The target is a DUF1850 domain-containing protein from Pseudomonadota.

Target sequence: MPLCILAAGKTTVLAAAAFTLSWTHSVEKTRWEEDWRVTPAGLELAAARVEGTGAGMEIPDGAVLKDGMWTYHPALPPQEALRLASSGATVGGWMLCADGNCLTIGAEPAEPVEIRGCED

Starting nanobody, numbered sequentially along the chain: EVQLVESGGGLVKPGGSLRLSCAASGFTFSSYSMAWFRQAPGKEREFVSAISHSGILYYADSVKGRFTISRDNAKNSLYLQMNSLRAEDTAVYYCAAIDGPYWYKIFTTADVWGQGTLVTVSS

A model of the two together, with the target as the first chain:
């Protein structure tokens, strides 16, 4: 099932069953990453990672520190689509990488970016 | 001290619009996922909409296409624009927040709750 990304009135189609969504938190300057799978049931969150900066951050139970990042597995139900707010709140936007292809999305104020599995 | 204060509730006719605001203080607003919940008389509190700390938007099926959630991190504020209001939207609306790594729990619970603002949709 292809991955469809609707941004700024344009649809990008990637032939991928998985993608990584990453960004930098503007206030704390920490890196965040999420691994997603494209399935018939929707978009499934496989793993989440947050840069380990030490004291002051509340880390989920069972998270494992690996290569400077805490990895954990949220119990999120499958999502029909992701809608990313493109209000400028996420400095530098989001990087979506799938099968070696990376896009920067949501870097400028615009309508929300939509990410979903597409049938065609 | 962590606080969420809702405002903007009121009486509105069916088909009308209303904009709710939630002012946040006492925490790093941009690190929290934010949500609106509502509770009608005699019913359980139910999820309405959320915006994650990363900017991912969520809507309950009953409000999708009619309500728009947004946040302004510079003003530490959360908003809910409610259009095409119906009698079944009558409820006390609550602002809610949950810490960044726990964002995935925002559909059912939160760490911080506001006191609520009443929305009445009636002729």
């Amino acid at each position: 099932m292809p991955l469809c990304i609707l941004a700024a009135g344009k649809t990008t189609v990637l032939a991928a069953a998985a993608f990584t969504l990453s960004w930098t938190h503007s206030v704390e300057k920490t890196r965040w990453e999420e691994d997603w799978r494209v399935t018939p049931a929707g978009l499934e969150l496989a793993a989440a990672r947050v840069e380990g900066t030490g004291a002051g951050m509340e880390i989920p139970d069972g998270a494992v520190l690996k290569d400077g990042m805490w990895t954990y597995h949220p119990a999120l139900p499958p999502q029909e689509a992701l809608r990313l707010a493109s209000s400028g709140a996420t400095v530098g936007g989001w990087m979506l990488c799938a099968d070696g292809n990376c896009l920067t999305i949501g870097a400028e104020p615009a309508e929300p970016v939509e990410i979903r599995g597409c049938e065609d | 001290e962590v606080q969420l204060v809702e405002s903007g509730g009121g009486l509105v006719k069916p088909g009308g619009s209303l904009r709710l605001s939630c002012a946040a203080s006492g925490f790093t607003f941009s690190s929290y996922s934010m949500a609106w919940f509502r509770q009608a008389p005699g019913k359980e509190r139910e999820f309405v909409s959320a915006i994650s700390h990363s900017g991912i938007l969520y809507y309950a099926d009953s409000v999708k296409g009619r309500f728009t959630i947004s946040r302004d991190n510079a003003k530490n504020s959360l908003y809910l624009q409610m259009n095409s209001l119906r009698a079944e939207d009558t409820a006390v609306y609550y602002c809610a927040a949950i810490d960044g790594p726990y964002w995935y729990k925002i559909f059912t619970t939160a760490d911080v709750w506001g006191q609520g603002t009443l929305v009445t949709v009636s002729s």

All structures and binding outcomes here are computed predictions, not measurements.

## Mutant 1: W103→G

This substitution removes a large aromatic side chain from the binder's CDR3. The starting design has no reliable placement on the target, so W103's partners are unknown. The mutant comes out behind in the prediction. It cannot be placed either, leaving no contacts to explain why.

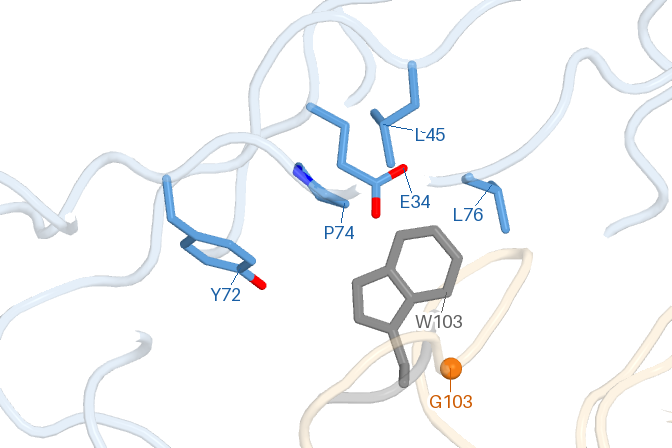
W103→G near target E34, L45 and Y72, with the old side chain gray, the new residue orange and target residues blue. Here and below, any dashes link polar atoms that lie close in one sampled model; only those that persist from model to model count as bonds in the text.

## Mutant 2: H53→R, Y102→R, W103→R

Arginines replace three ring-bearing residues in CDR2 and CDR3, none with known contacts. Binding is predicted to be worse. The pose stays uncertain, and the effect of added charge cannot be separated from that of the lost rings.

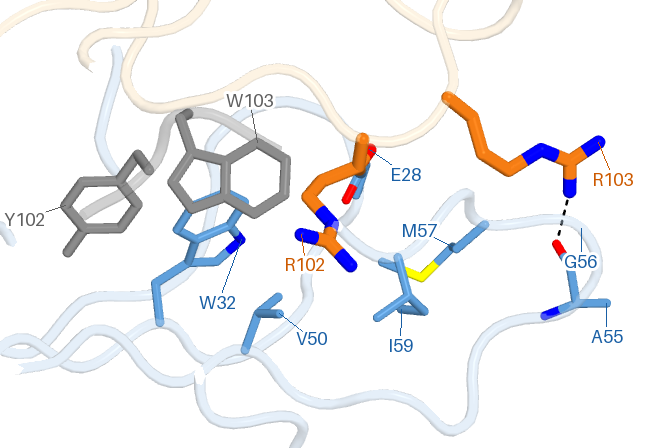
Y102→R and W103→R near target E28, W32 and M57, with the old binder laid onto the new pose.

## Mutant 3: S54→N, Y104→W

S54 in CDR2 and Y104 in CDR3, whose partners are also unknown, both grow larger. The modelled interaction gets weaker, with no dependable structure to suggest a cause.

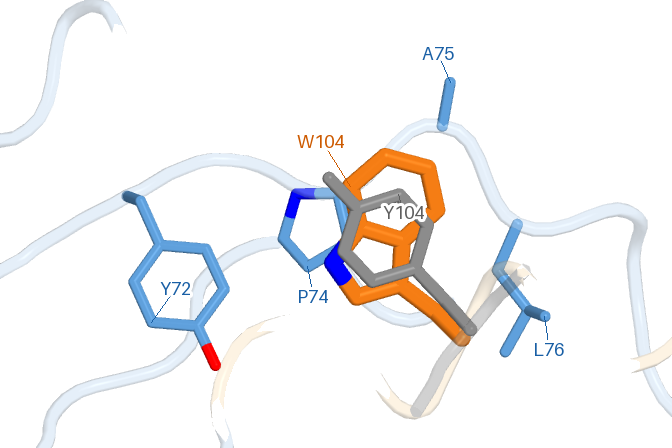
Y104→W beside target Y72, P74 and L76.

## Mutant 4: Y58→Q

A flexible amide replaces a CDR2 tyrosine that has no assigned contacts. This mutant is predicted to bind worse, and its placement remains unresolved. The starting design is still the baseline.

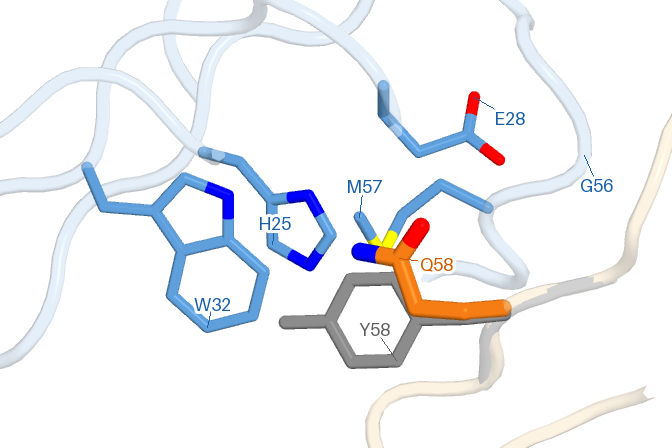
Y58→Q near target H25, W32 and M57, with the old binder laid onto the new pose.

## Mutant 5: H53→F

H53 in CDR2, with no established partners, trades its polar ring for a nonpolar one. The mutant comes out ahead in the prediction and becomes the baseline.

A credible pose now emerges, with F53 resting against target H25, W32 and M57. Phenylalanine probably suits these rings and the methionine because it offers a flat surface with no polar atoms to bury.

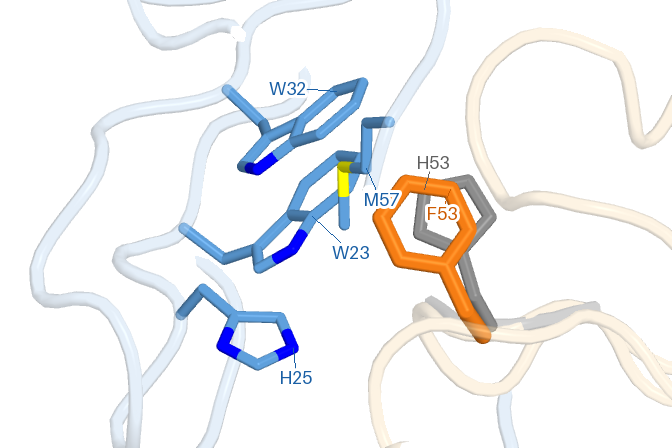
H53→F among target W23, H25, W32 and M57.

## Mutant 6: S54→A, P101→A, Y102→D

In CDR2, S54 touches target W23 and W94. In CDR3, P101 meets target W32, M57 and P60 and hydrogen-bonds through its backbone to Y72, while Y102 lies against target E58 and P60. The modelled interaction gets stronger, and all three substitutions carry forward.

A54 retains target W23, and D102 retains target P60. A101 touches target W32, P60 and Y72, keeps the Y72 bond and adds a backbone hydrogen bond with E58. Unlike proline, alanine has a backbone NH to donate, which may help, although no substitution is tested alone.

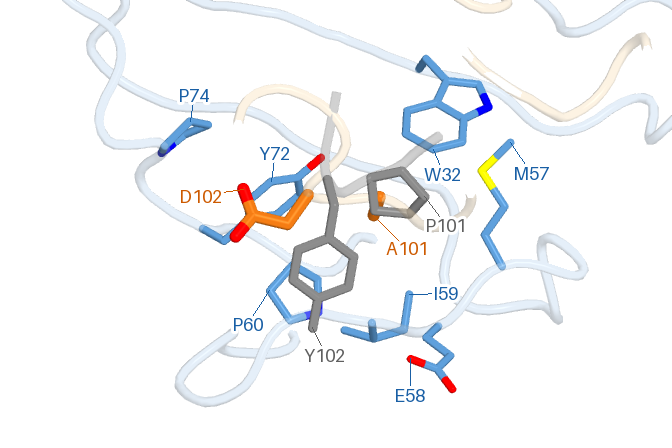
P101→A and Y102→D near target W32, E58, P60 and Y72.

## Mutant 7: A54→V, A101→Y

Both new alanines grow: A54 beside target W23, and A101 among target W32, P60 and Y72. The mutant falls far behind in the prediction and loses its reliable pose. Crowding at either site is a plausible cause.

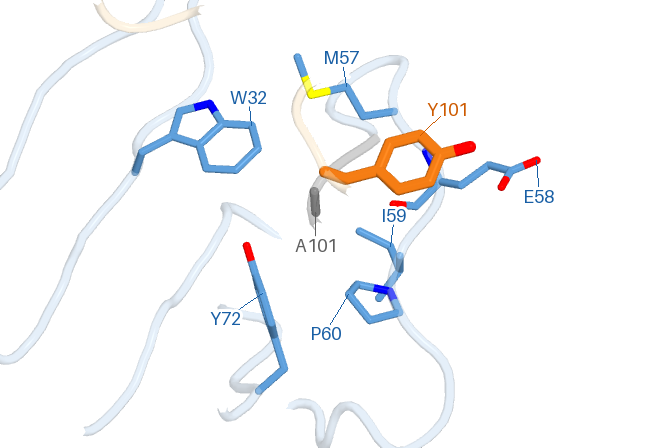
A101→Y near target W32, P60 and Y72, with the mutant laid onto the baseline's pose.

## Mutant 8: Y58→R, Y104→W

Binder Y58 touches target Q79. Binder Y104 hydrogen-bonds to target E34 and lies against L45, Y72 and P74. Replacing both tyrosines makes the modelled interaction weaker.

R58 forms a hydrogen bond to target Q79. W104 contacts target L45, P74 and L76 but lacks the E34 bond. Losing the hydroxyl that paired with this carboxylate may outweigh the gains, though R58 could also contribute.

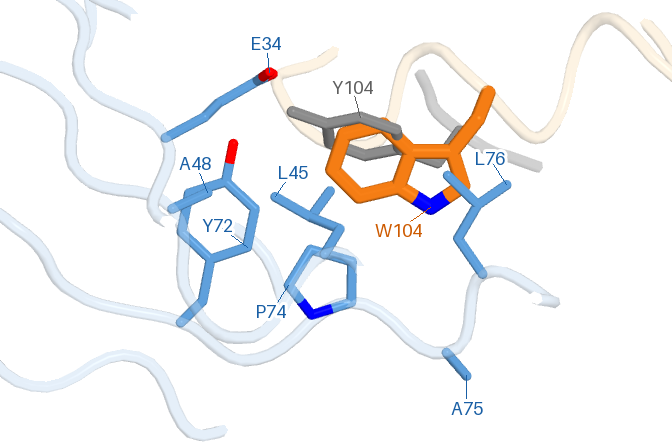
Y104→W among target E34, L45, P74 and L76.

## Mutant 9: G100→A

G100 in CDR3, which only grazes target M57 and E58, gains a methyl group. Predicted binding is about the same, and the baseline keeps glycine.

A100 reaches target W32, but binder A101 loses its own W32 contact and its backbone bond with target E58. The gains and losses appear to cancel.

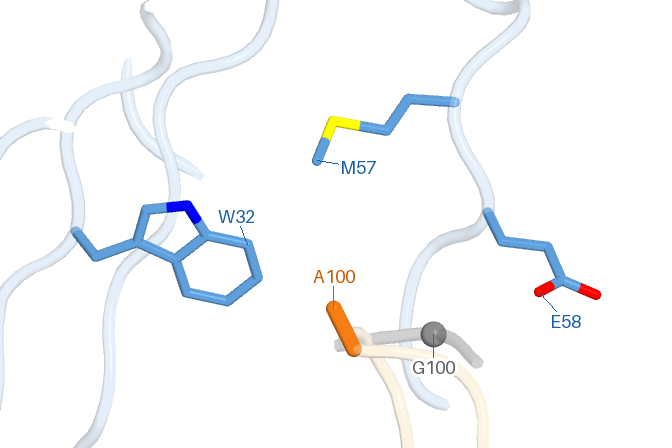
G100→A near target W32, M57 and E58.

## Mutant 10: S31→D, D102→R

S31 in CDR1 makes only glancing contact with target H25, E28 and M57, while D102 rests on target P60. The double mutant is predicted to bind better and becomes the baseline.

D31 hydrogen-bonds to target H25 and touches M57, despite sitting near the negatively charged E28. R102 forms a salt bridge with target E58, and binder W103 gains target L45 and L76. Together these may compensate for A101 losing its backbone bonds.

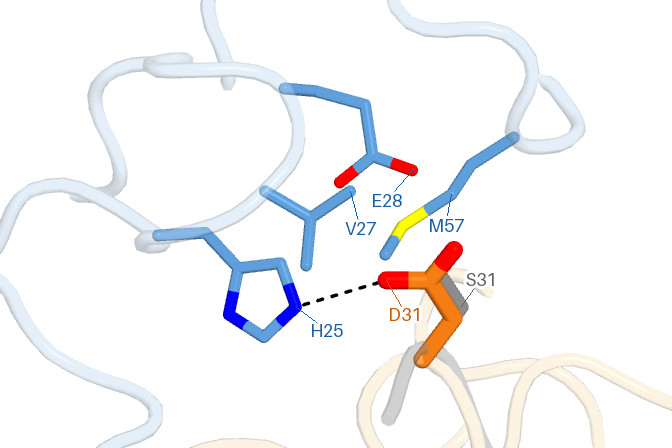
S31→D beside target H25, E28 and M57.

## Mutant 11: Y58→L, R102→D

Leucine replaces Y58 next to target Q79, and R102, the salt-bridge partner of target E58, reverts to aspartate. The modelled interaction gets stronger, so both substitutions are kept.

L58 only brushes target L76 and Q79. D102 settles against target P60, Y72 and P74, and A101 regains target W32 and its backbone bonds to E58 and Y72. Loop fit may matter as much as a salt bridge. However, both directions of the swap at binder position 102 occur in improved mutants, so the accompanying substitutions may be responsible.

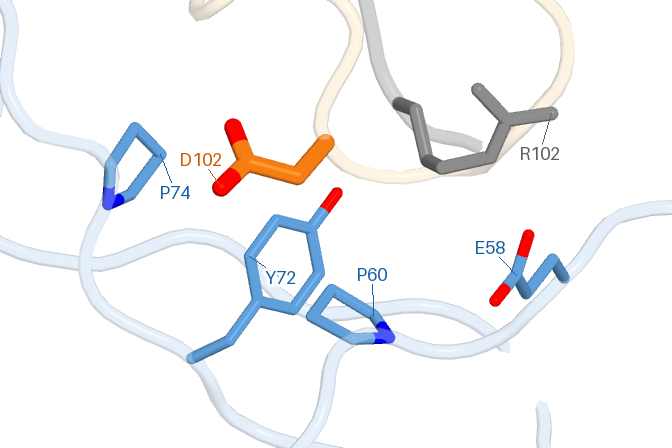
R102→D near target E58, P60, Y72 and P74.

## Mutant 12: A54→L, G100→Y

Bulky side chains replace A54, which touches target W23, and G100, at the fringe of target M57 and E58. Predicted binding is far worse, and the binder can no longer be placed with confidence. One or both sites probably lack the room.

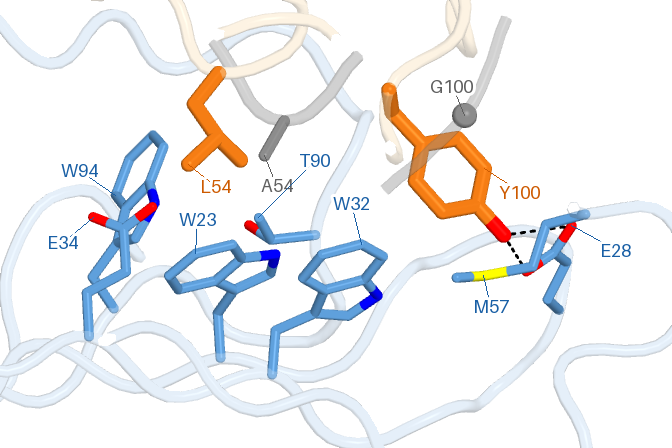
A54→L and G100→Y near target W23, W32, M57 and W94.

## Mutant 13: A54→P, A101→F

A54 sits against target W23, while A101 contacts target W32 and Y72 and makes backbone bonds to E58 and Y72. With proline and phenylalanine in their places, the design comes out behind in the prediction.

P54 adds target W94 and a backbone bond to S87. F101 reaches further, including to target V50, M57, I59 and W70. Yet the E58 bond disappears and binder F53 loses target M57, suggesting that the new contacts displace more useful ones.

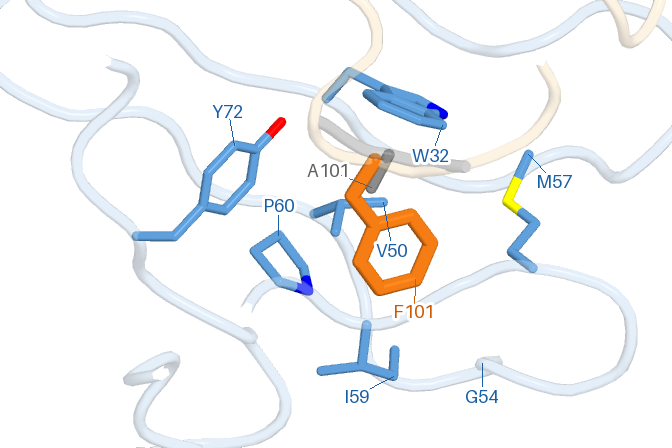
A101→F among target W32, V50, M57, I59 and Y72.

## Mutant 14: D31→S, D102→Y

Two positions revert to their starting residues. D31 hydrogen-bonds to target H25 near E28, and D102 lies against target P60, Y72 and P74. The mutant is predicted to bind worse.

S31 touches target M57, while Y102 keeps target P60 and bonds to the D61 backbone. Elsewhere, the hydrogen bonds from A101 to target E58 and from Y104 to target E34 are lost, so the cost may be partly indirect. Both aspartates stay in the baseline.

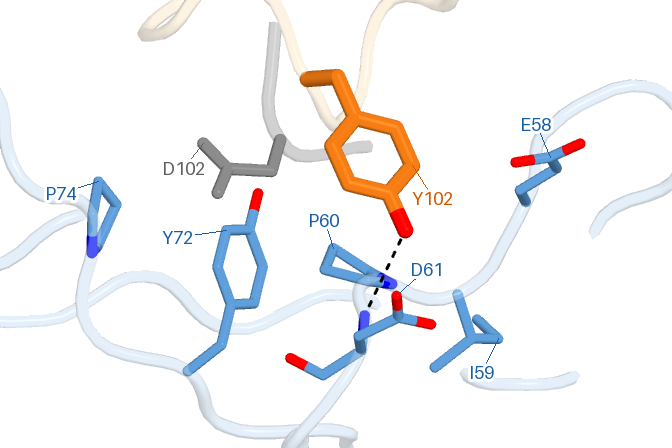
D102→Y near target P60, D61, Y72 and P74.

## Mutant 15: D99→G, F107→I

These CDR3 residues scarcely reach the target, D99 at M57 and F107 at P77. The mutant comes out ahead in the prediction and becomes the baseline.

G99 makes no lasting contact, whereas I107 fits against target L76 and P77. A branched aliphatic side chain may match this nonpolar stretch better, and glycine may let the loop relax, but their effects cannot be separated.

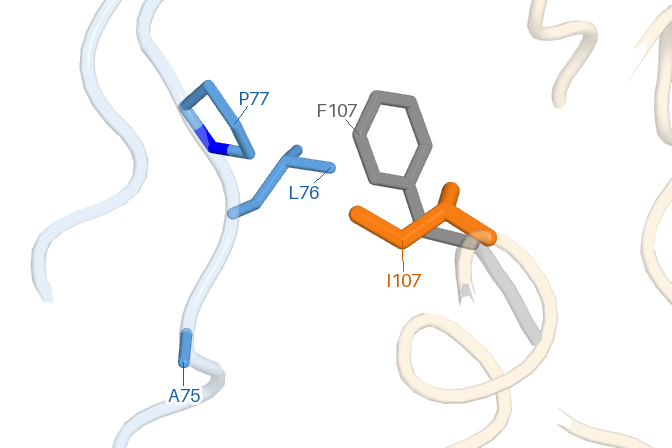
F107→I beside target A75, L76 and P77.

## Mutant 16: G55→M, A101→G, Y104→F

G55 in CDR2 shares a backbone hydrogen bond with target A85. A101 touches target W32 and Y72, and Y104 bonds to target E34 amid L45, P74 and L76. The modelled interaction gets far weaker.

M55 keeps its bond and adds contacts with target A85, A89 and W94. G101 retains its backbone bonds but loses alanine's packing, and F104 keeps its nonpolar neighbours but loses target E34. The missing methyl and hydroxyl are plausible causes, though the methionine may also be unfavorable.

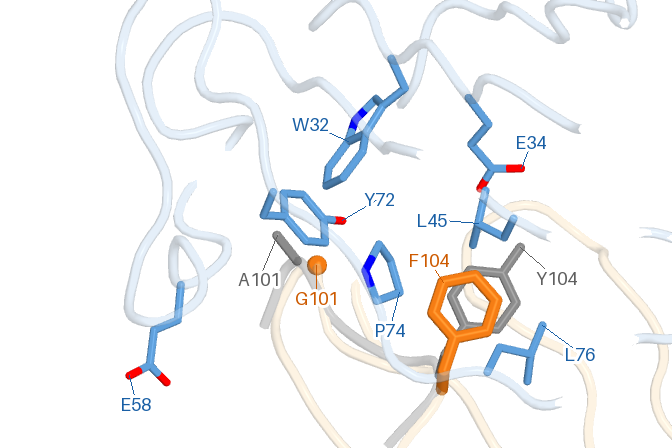
A101→G and Y104→F near target W32, E34, E58 and Y72.

## What the predictions favor

The best design is mutant 15, predicted to bind far better than the start and with a confidently modelled interface. It carries S31→D, H53→F, S54→A, Y58→L, D99→G, P101→A, Y102→D and F107→I.

Final sequence: EVQLVESGGGLVKPGGSLRLSCAASGFTFSDYSMAWFRQAPGKEREFVSAISFAGILLYADSVKGRFTISRDNAKNSLYLQMNSLRAEDTAVYYCAAIGGADWYKIITTADVWGQGTLVTVSS

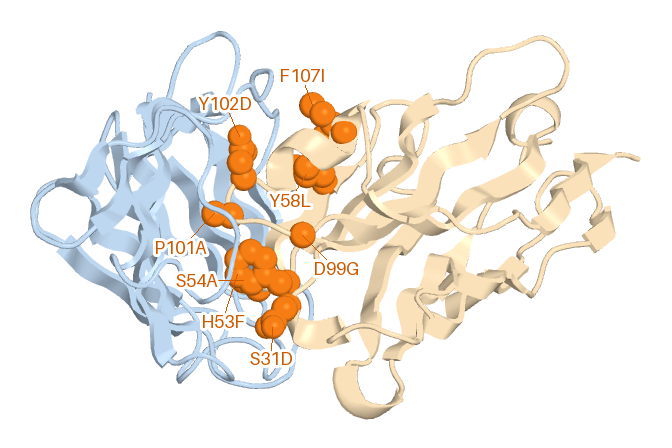
The final complex, with the target pale blue, the binder pale orange and side chains that differ from the start as orange spheres.

In CDR2, the predictions favor a nonpolar ring at position 53 against target H25, W32 and M57, the only gain traced to a single substitution. A small A54 and an aliphatic I56 meet target W23, while binder G55 and L57 pair with the backbone of target A85 and R83. Framework K64 adds a salt bridge to target E80.

In CDR3, they favor alanine at 101, which combines packing on target W32 and Y72 with backbone hydrogen bonds, and tyrosine at 104, whose hydroxyl can reach target E34. D102 and I107 cover the target's proline-containing loops, though a negative charge at 102 is not shown to be essential.

The changes to avoid, judging from combined substitutions, are enlarging binder position 54, putting large rings at 100 or 101, trimming 101 to glycine and replacing Y104. Extra contacts alone do not ensure better predicted binding, especially when they displace existing hydrogen bonds.